Client: A histidine stands out at this site, a ring able to offer both a hydrogen bond and a flat face to lean on. It belongs to our target, an NTP-PPase-like protein, and the binder is a 69-residue helical minibinder.

The target sequence: MCKTTDIIDTRLWQKLSARIHKASVSKGFWDEDHPLNHCIMLVVCELCEAIDADRKGRYAKKIVAIDQLYDHAFPIVYETHIKGSVEEELADTAMRLLDIIARMGWVIDDIVRPSCVSFSNYGSFPLLCYSITEDLVCREFGDRYAVLWAFYKVLAIAYQYDIDLLEYIELKMRYNKHRPKLHGRRY

The starting binder: MSEEEEEKKREIIEELKKYHEGIKKNPKVLKDPEIREKVEDSILDLLMDKYPDIDEKELRNTLNVMMAQ

In silico complex, binder last:
């Protein structure tokens, strides 16, 4: 199951958004309220990491039954094969957007993707990331639209690149469970 | 040994080195022999899945040599 556009269930993504936000709050990321521009720049950082991974050809290798690994082996295998990959950075991008969506109380209703398919067929990976960045910075049609549209475009990139984004989000959530508050960062 | 087999062996050794580096960064795994054995078994199982023709004894011996350093 590697094509996200054919199986997107808005209820599934809404529940995942809430799960991601609950985990983010538990790790202290919302102990202080942050303006939306702060959150957007952290999304842009993840997009830049994805570009760097793509430039270097760092794509994760498929690992059968990685979700069933012994708990102490999982982070070692994750860090060896997934850390710093395009798949991870796109998952991080999506998770930050879903965290914002839940924080703001926005509903993920029908996912309309005709331009998303057309979008992902144009341009290099950096140009696709530029298009998302432009939407997030300009927010021409408001904050909610910009964040949701950015999320749909990340799904479209994952679809075009044959990346099971949901799988990598779940793996990242498992990886994050063992990390300290703020994942050891200042924010 | 053919060129293909030699290249595959180099890939396996390089992957083992990465796992070894990961184990070295994890004090719980390093210091508890029971946890370390389970981690090593999990890693070897993954490698044997990926490379089904690999000799498990050779792979484990290579890992043991790395861990002794």
């Amino acid at each position: 199951m590697c094509k996200t556009t054919d199986i997107i269930d808005t209820r599934l993504w809404q529940k995942l958004s809430a799960r991601i936000h609950k985990a983010s709050v538990s790790k202290g990321f919302w102990d202080e309220d942050h303006p939306l521009n702060h959150c957007i720049m952290l999304v842009v950082c993840e997009l830049c990491e994805a570009i760097d991974a793509d430039r270097k050809g760092r794509y994760a290798k498929k690992i059968v039954a990685i979700d069933q690994l012994y708990d102490h082996a999982f982070p070692i295998v994750y860090e060896t094969h997934i850390k710093g990959s395009v798949e991870e950075e796109l998952a991080d991008t999506a998770m930050r957007l879903l965290d914002i969506i839940a924080r703001m109380g926005w509903v993920i209703d029908d996912i309309v993707r005709p331009s998303c398919v057309s979008f992902s067929n144009y341009g290099s990976f950096p140009l696709l990331c530029y298009s998302i960045t432009e939407d997030l910075v300009c927010r021409e049609f408001g904050d909610r639209y910009a964040v949701l549209w950015a999320f749909y475009k990340v799904l479209a990139i994952a679809y075009q690149y044959d990346i099971d984004l949901l799988e990598y989000i779940e793996l990242k959530m498992r990886y994050n469970k063992h990390r300290p508050k703020l994942h050891g960062r200042r924010y | 040994m053919s060129e293909e087999e030699e290249e595959k062996k180099r890939e396996i050794i390089e992957e083992l080195k990465k796992y070894h580096e990961g184990i070295k960064k994890n004090p719980k795994v390093l210091k508890d022999p029971e946890i370390r054995e389970k981690v090593e078994d999990s890693i070897l199982d993954l490698l044997m899945d990926k490379y089904p023709d690999i000799d498990e004894k050779e792979l484990r011996n290579t890992l043991n040599v790395m861990m002794a350093q």

Consultant: That histidine is the target's H81, on a helical stretch that includes H72, I76, V77 and T80, with I63, L69 and Y70 in a loop nearby. The binder meets this surface with its first and third helices. All structures and outcomes here are computed, and no experiment backs them. Each trial mutates the running best and is compared with it.

Client: The first trial is K38->F, in the binder's third helix, where the lysine lies against target Y70. What happens?

Consultant: Predicted affinity decreases sharply, and no reliable binding arrangement emerges. Pairing aromatic rings sounds attractive, but a rigid phenylalanine may not fit where a flexible lysine does.

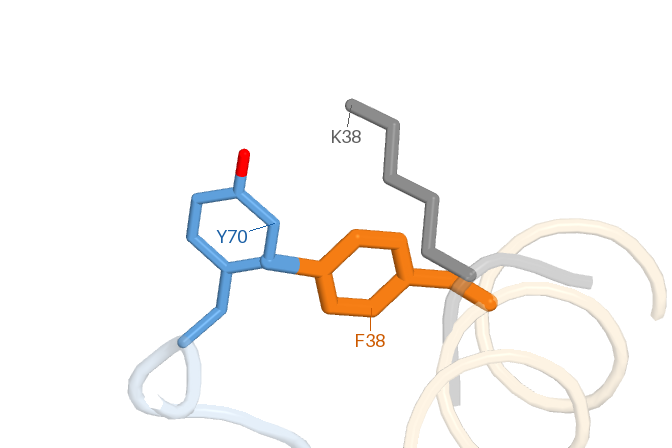
The K38->F mutation beside target Y70, with the old side chain gray, the new one orange and target residues blue, as in every close-up. Each close-up shows one of several predicted models, with close polar atoms joined by dashes; the text counts only contacts that most of the models share.

Client: What about I43->D, on the same helix? The isoleucine only grazes target I76.

Consultant: It is strongly disfavored by the calculation, which cannot place the binder with confidence. Such a faint contact hardly explains that. Perhaps the isoleucine supports the binder's own fold, or a charge is costly beside this nonpolar patch.

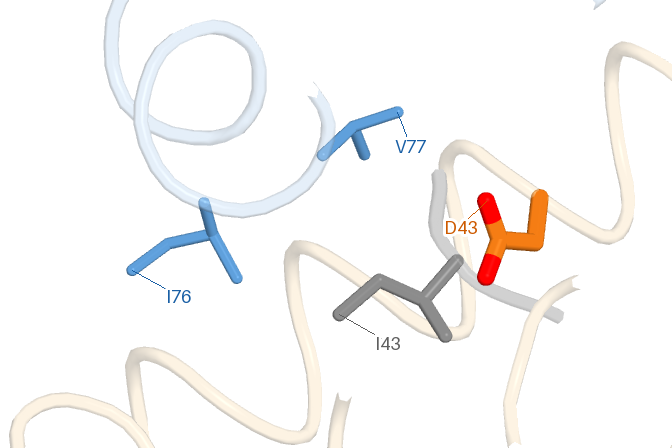
The I43->D mutation near target I76 and V77.

Client: And I35->F/I43->V? Binder I35, also in the third helix, rests on target H72, while I43 has that faint contact with I76.

Consultant: Predicted binding is much weaker, again without a dependable pose. Both positions stay hydrophobic, so size or shape may matter, though neither mutation can be blamed separately.

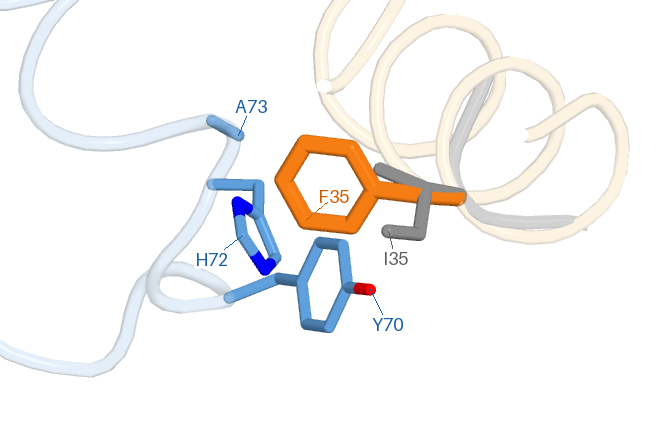
The I35->F mutation near target Y70, H72 and A73, with the variant laid onto the earlier design's pose.

Client: Next is N26->Y, in the loop after the binder's first helix. The asparagine just brushes target H72.

Consultant: Predicted affinity increases, and this becomes the running best. The tyrosine lies across target P75, I76 and E79 and hydrogen-bonds to E79, while binder I23 now meets I76 too. A broad ring with a polar tip probably suits this spot, where nonpolar surface borders a carboxylate.

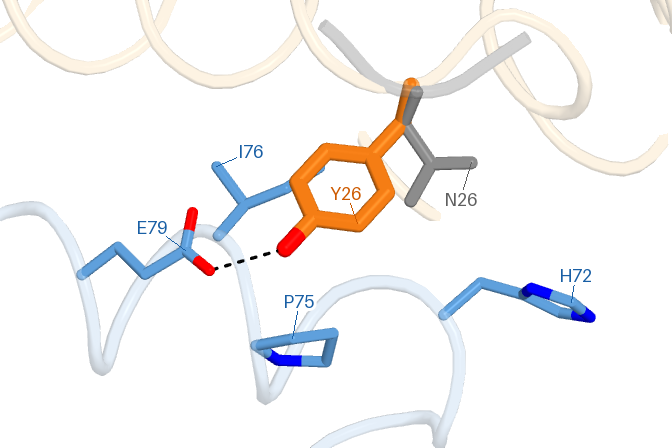
The N26->Y mutation among target H72, P75, I76 and E79.

Client: How does E15->R/K18->R/L46->I fare? In the first helix, E15 touches and hydrogen-bonds to target H81, and K18 leans on T80. In the third, L46 sits against target I63, L69 and V77.

Consultant: Predicted affinity is far lower, and the binder shifts. R15 hydrogen-bonds to target H81 and the backbone of Y59, R18 to the backbone of E79 and K83, and I46 touches I63 and H81. New salt bridges form, but binder Y19 leaves target V77 and T80 for I76, and Y26 no longer rests on E79. The added polar links apparently fail to repay the displaced packing.

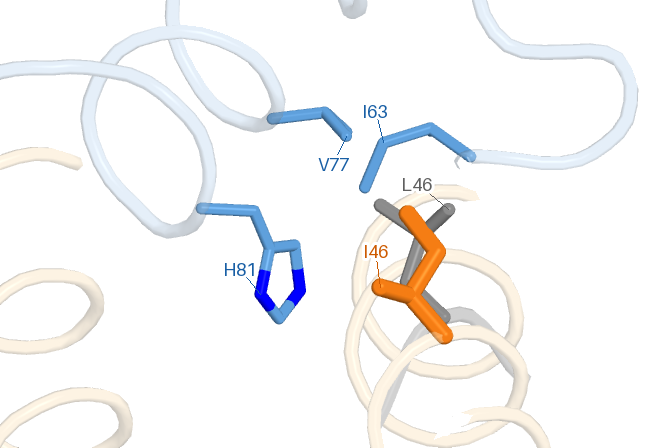
The L46->I mutation near target I63, V77 and H81, with the old binder laid onto the new pose.

Client: What does K18->M do alone, given that the lysine leans on target T80?

Consultant: It is favored by the calculation and joins Y26 in the running best. Methionine touches the same threonine, so no new partner explains the gain. Plausibly, an uncharged, nonpolar chain covers the threonine's methyl group more comfortably.

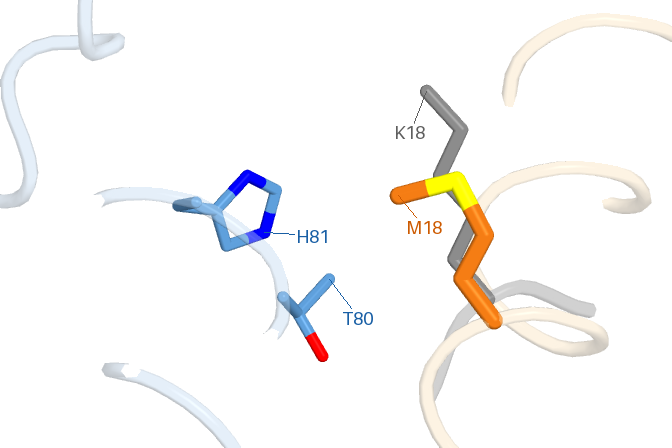
The K18->M mutation beside target T80 and H81.

Client: Now Y19->R/I35->S/L46->I. Binder Y19, in the first helix, covers target V77, T80 and H81 and hydrogen-bonds to H81. I35 touches target H72, and L46 touches I63, L69 and V77.

Consultant: The combination is predicted to be severely deleterious, leaving no credible pose. Trading an aromatic ring and a hydrophobic side chain for polar ones may remove too much packing, but their shares cannot be separated.

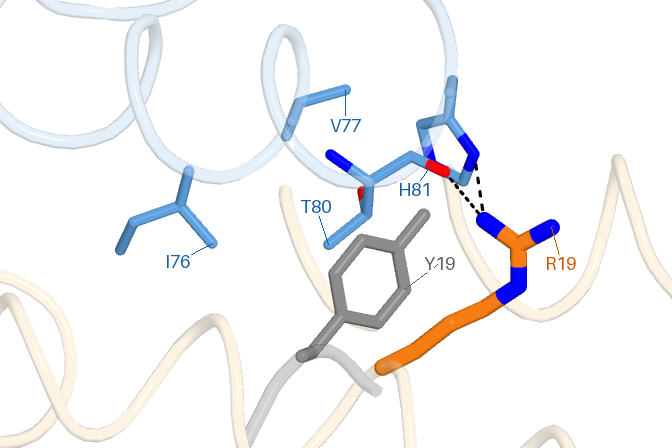
The Y19->R mutation near target I76, V77, T80 and H81.

Client: And M18->N/Y19->A? The methionine touches target T80, and the tyrosine spans V77, T80 and H81.

Consultant: Predicted binding is far weaker. N18 still reaches target T80, but A19 only skims I76, and binder I23 loses its hold on I76. The missing ring is the likelier cause, although the asparagine may contribute.

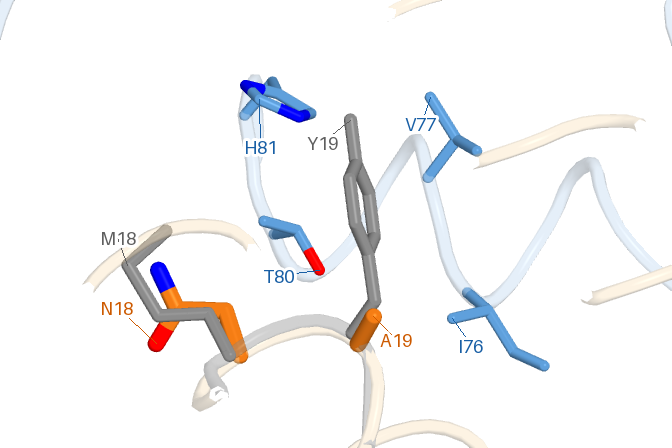
The M18->N/Y19->A mutations near target I76, V77, T80 and H81.

Client: What about I35->E, replacing the isoleucine that rests on target H72?

Consultant: Predicted affinity is lower. The glutamate hydrogen-bonds to target Y70 and H72 and lies against Y70, and binder S42 gains a hydrogen bond to the Y70 backbone. Those bonds presumably do not make up for lost nonpolar contact and the cost of taking a carboxylate out of water.

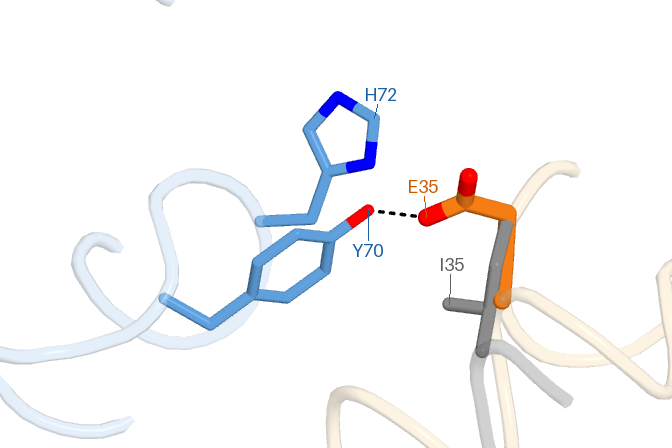
The I35->E mutation beside target Y70 and H72.

Client: Then I23->A/L46->I. Binder I23, in the first helix, contacts target I76, and L46 contacts I63, L69 and V77.

Consultant: The pair is predicted to be beneficial, and both mutations enter the running best. I46 keeps the leucine's partners, while A23 makes only light contact with target I76. Binder Y19 and V29 now meet I76, and binder K25 forms a salt bridge with target E79. The smaller residue may let its neighbors settle closer, though neither mutation is isolated. Evidently I46 can be accommodated, despite appearing in earlier disfavored combinations.

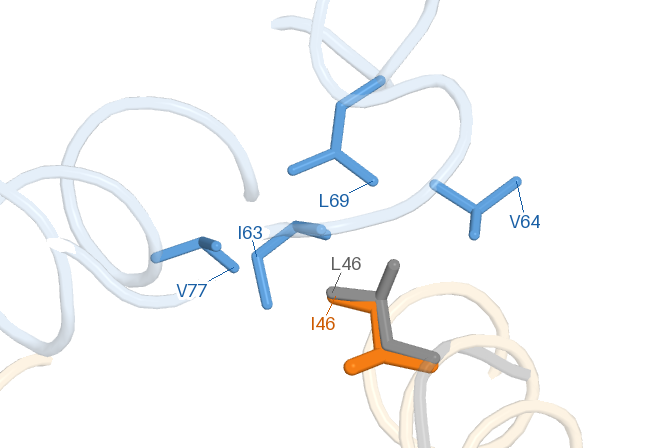
The L46->I mutation among target I63, V64, L69 and V77.

Client: What happens with S42->L? This third-helix serine lightly touches target L69, Y70 and A73.

Consultant: Predicted affinity falls steeply, and no trustworthy complex is found. Light contact need not mean spare room: the serine may occupy a gap too tight for leucine.

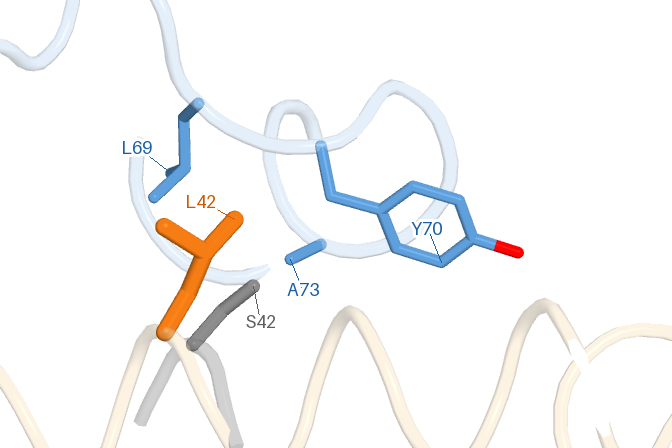
The S42->L mutation near target L69, Y70 and A73, with the variant laid onto the earlier design's pose.

Client: And Y26->L? The tyrosine covers target P75, I76 and E79, with a hydrogen bond to E79.

Consultant: That is disfavored by the calculation. Leucine retains only target I76. Elsewhere, binder I46 loses target L69, and binder K50 comes near target K61, a like charge. Hydrophobicity alone seems unable to replace tyrosine's reach and hydroxyl.

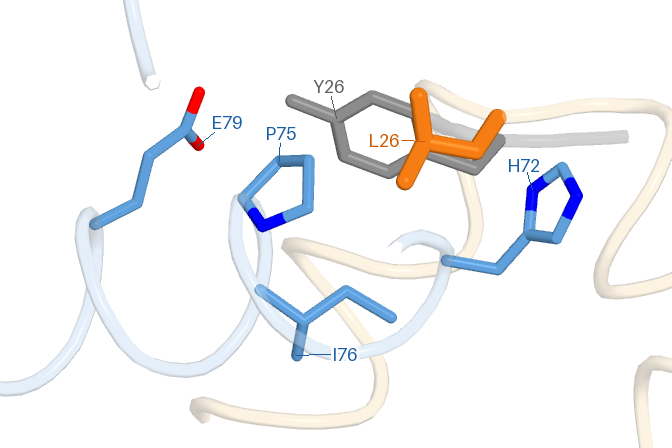
The Y26->L mutation among target H72, P75, I76 and E79.

Client: Next is Y19->M/I35->V/K38->M. Y19 now touches target I76 as well as V77, T80 and H81, its hydrogen-bond partner. I35 sits on target H72, and K38 on Y70.

Consultant: Predicted binding is much weaker, with no convincing pose. All the replacements are nonpolar, which suggests that shape or specific polar groups also count, but no single culprit can be identified.

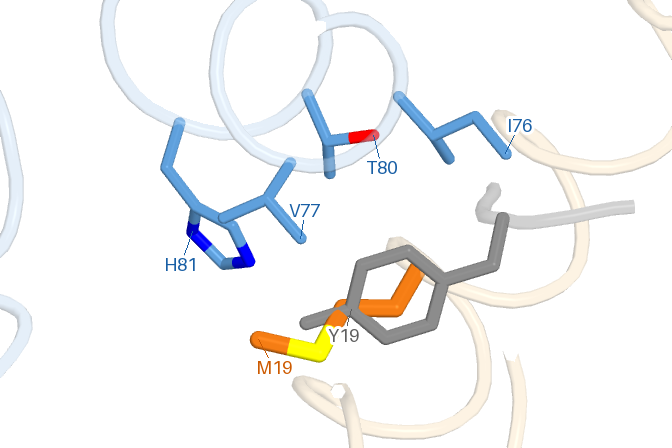
The Y19->M mutation near target I76, V77, T80 and H81.

Client: How about I46->D, where the isoleucine nestles against target I63, L69 and V77?

Consultant: It is predicted to be highly deleterious. Aspartate hardly reaches target I63 and H81, and binder Y19 stops packing against I76 and H81. A short, charged side chain is probably a poor match for this hydrophobic cluster, and the disturbance spreads to the first helix.

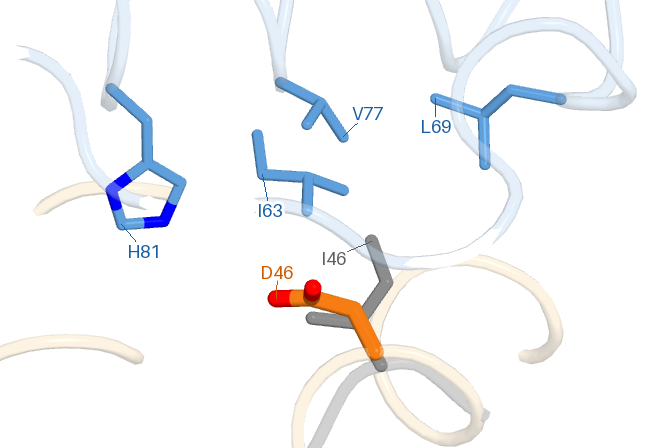
The I46->D mutation near target I63, L69, V77 and H81.

Client: Consider A23->R/Y26->Q/S42->D. A23 grazes target I76, Y26 covers P75, I76 and E79 and hydrogen-bonds to E79, and S42 brushes L69, Y70 and A73.

Consultant: Predicted affinity decreases greatly, and the pose moves. R23 and Q26 both touch target I76, and Q26 hydrogen-bonds to H72. D42 meets target L69 and A73 and hydrogen-bonds to the Y70 backbone. Meanwhile, binder V29, I46 and D49 lose target I76, L69 and V64, respectively. Together, the polar replacements seem to pull the binder off its nonpolar contacts.

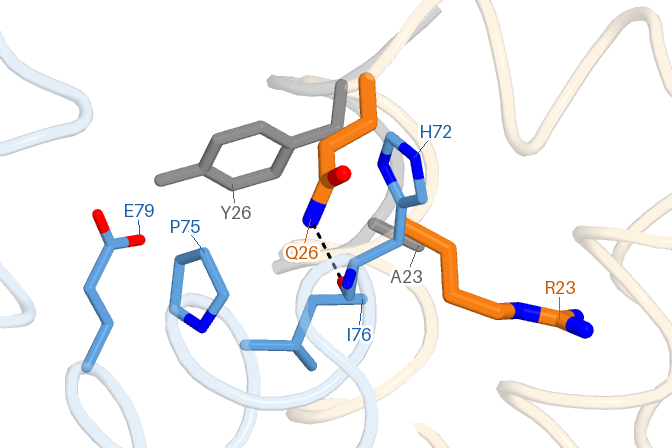
The A23->R/Y26->Q mutations near target H72, P75, I76 and E79.

Client: What of Y19->R/Y26->F/I35->K? Y19 spans target I76, V77, T80 and H81, Y26 spans P75, I76 and E79, and I35 touches H72.

Consultant: The calculation strongly disfavors it and settles on no reliable pose. The tyrosines' hydrogen bonds to target H81 and E79 are both given up, and positive charges replace packing residues. With so much changed, this says little about phenylalanine itself at binder position 26.

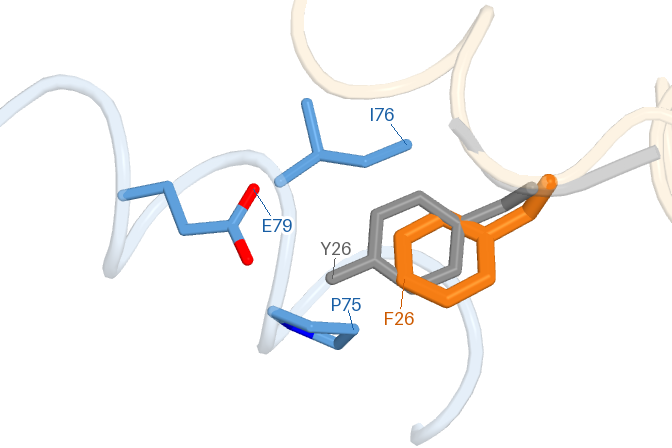
The Y26->F mutation near target P75, I76 and E79, with the variant laid onto the earlier design's pose.

Client: And E15->L/G22->A/K50->M? E15 touches and hydrogen-bonds to target H81. G22, in the first helix, scarcely meets target I76, and K50, in the third, has no lasting target contact.

Consultant: Predicted affinity is higher, so the whole set passes into the running best. L15 and M50 both lie against target H81, and A22 and A23 against I76, although binder D49 loses target V64. Nonpolar cover around the histidine may outweigh the lost hydrogen bond, and alanine generally steadies a helix better than glycine. The credit belongs to the group.

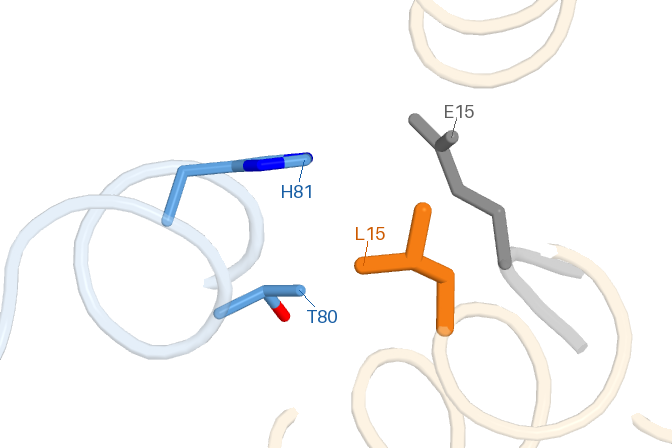
The E15->L mutation beside target T80 and H81.

Client: What about Y19->Q? Here the tyrosine covers target V77, T80 and H81 and hydrogen-bonds to H81.

Consultant: Predicted binding is far weaker. Glutamine keeps a hydrogen bond to target H81 and still touches T80, but the packing against V77 and H81 is gone. Since this mutation stands alone, it suggests that the hydrogen bond is not enough without the ring.

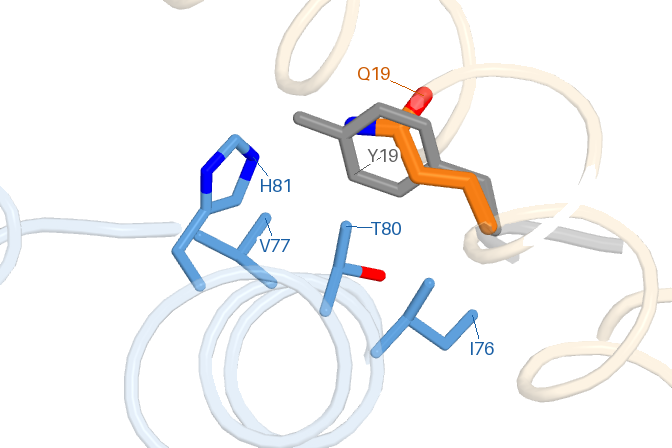
The Y19->Q mutation near target I76, V77, T80 and H81.

Client: Which design is best overall?

Consultant: The one carrying E15->L/K18->M/G22->A/I23->A/N26->Y/L46->I/K50->M. Its predicted binding is far stronger than the starting binder's, and its interface is modelled with confidence.

Its sequence: MSEEEEEKKREIIELLKMYHEAAKKYPKVLKDPEIREKVEDSILDILMDMYPDIDEKELRNTLNVMMAQ

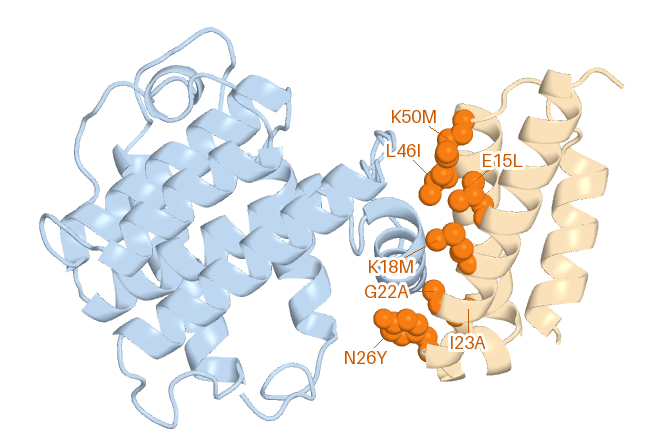
The whole final complex, with the target pale blue, the binder pale orange and side chains that differ from the start as orange spheres.

Client: So what does this target want from a binder?

Consultant: The predictions favor tyrosines that both pack and hydrogen-bond: binder Y19 over target V77, T80 and H81, and Y26 over P75, I76 and E79. Around them they favor nonpolar side chains, with methionine at binder position 18 against target T80, leucine or isoleucine at 46 against I63, L69 and V77, and isoleucine at 35 against H72. Binder L15 and M50 beside target H81, and A22 and A23 beside I76, are supported only as parts of combinations. Binder V29 on target I76, V39 on Y70, H72 and A73, and the salt bridge from K25 to E79 complete the interface, though none is mutated here.

The predictions argue against acidic residues at binder positions 35, 43 and 46, against replacing K38 with phenylalanine or the small S42 with leucine, and against giving up either tyrosine. Across this surface, they favor keeping well-fitted packing over exchanging it for extra hydrogen bonds.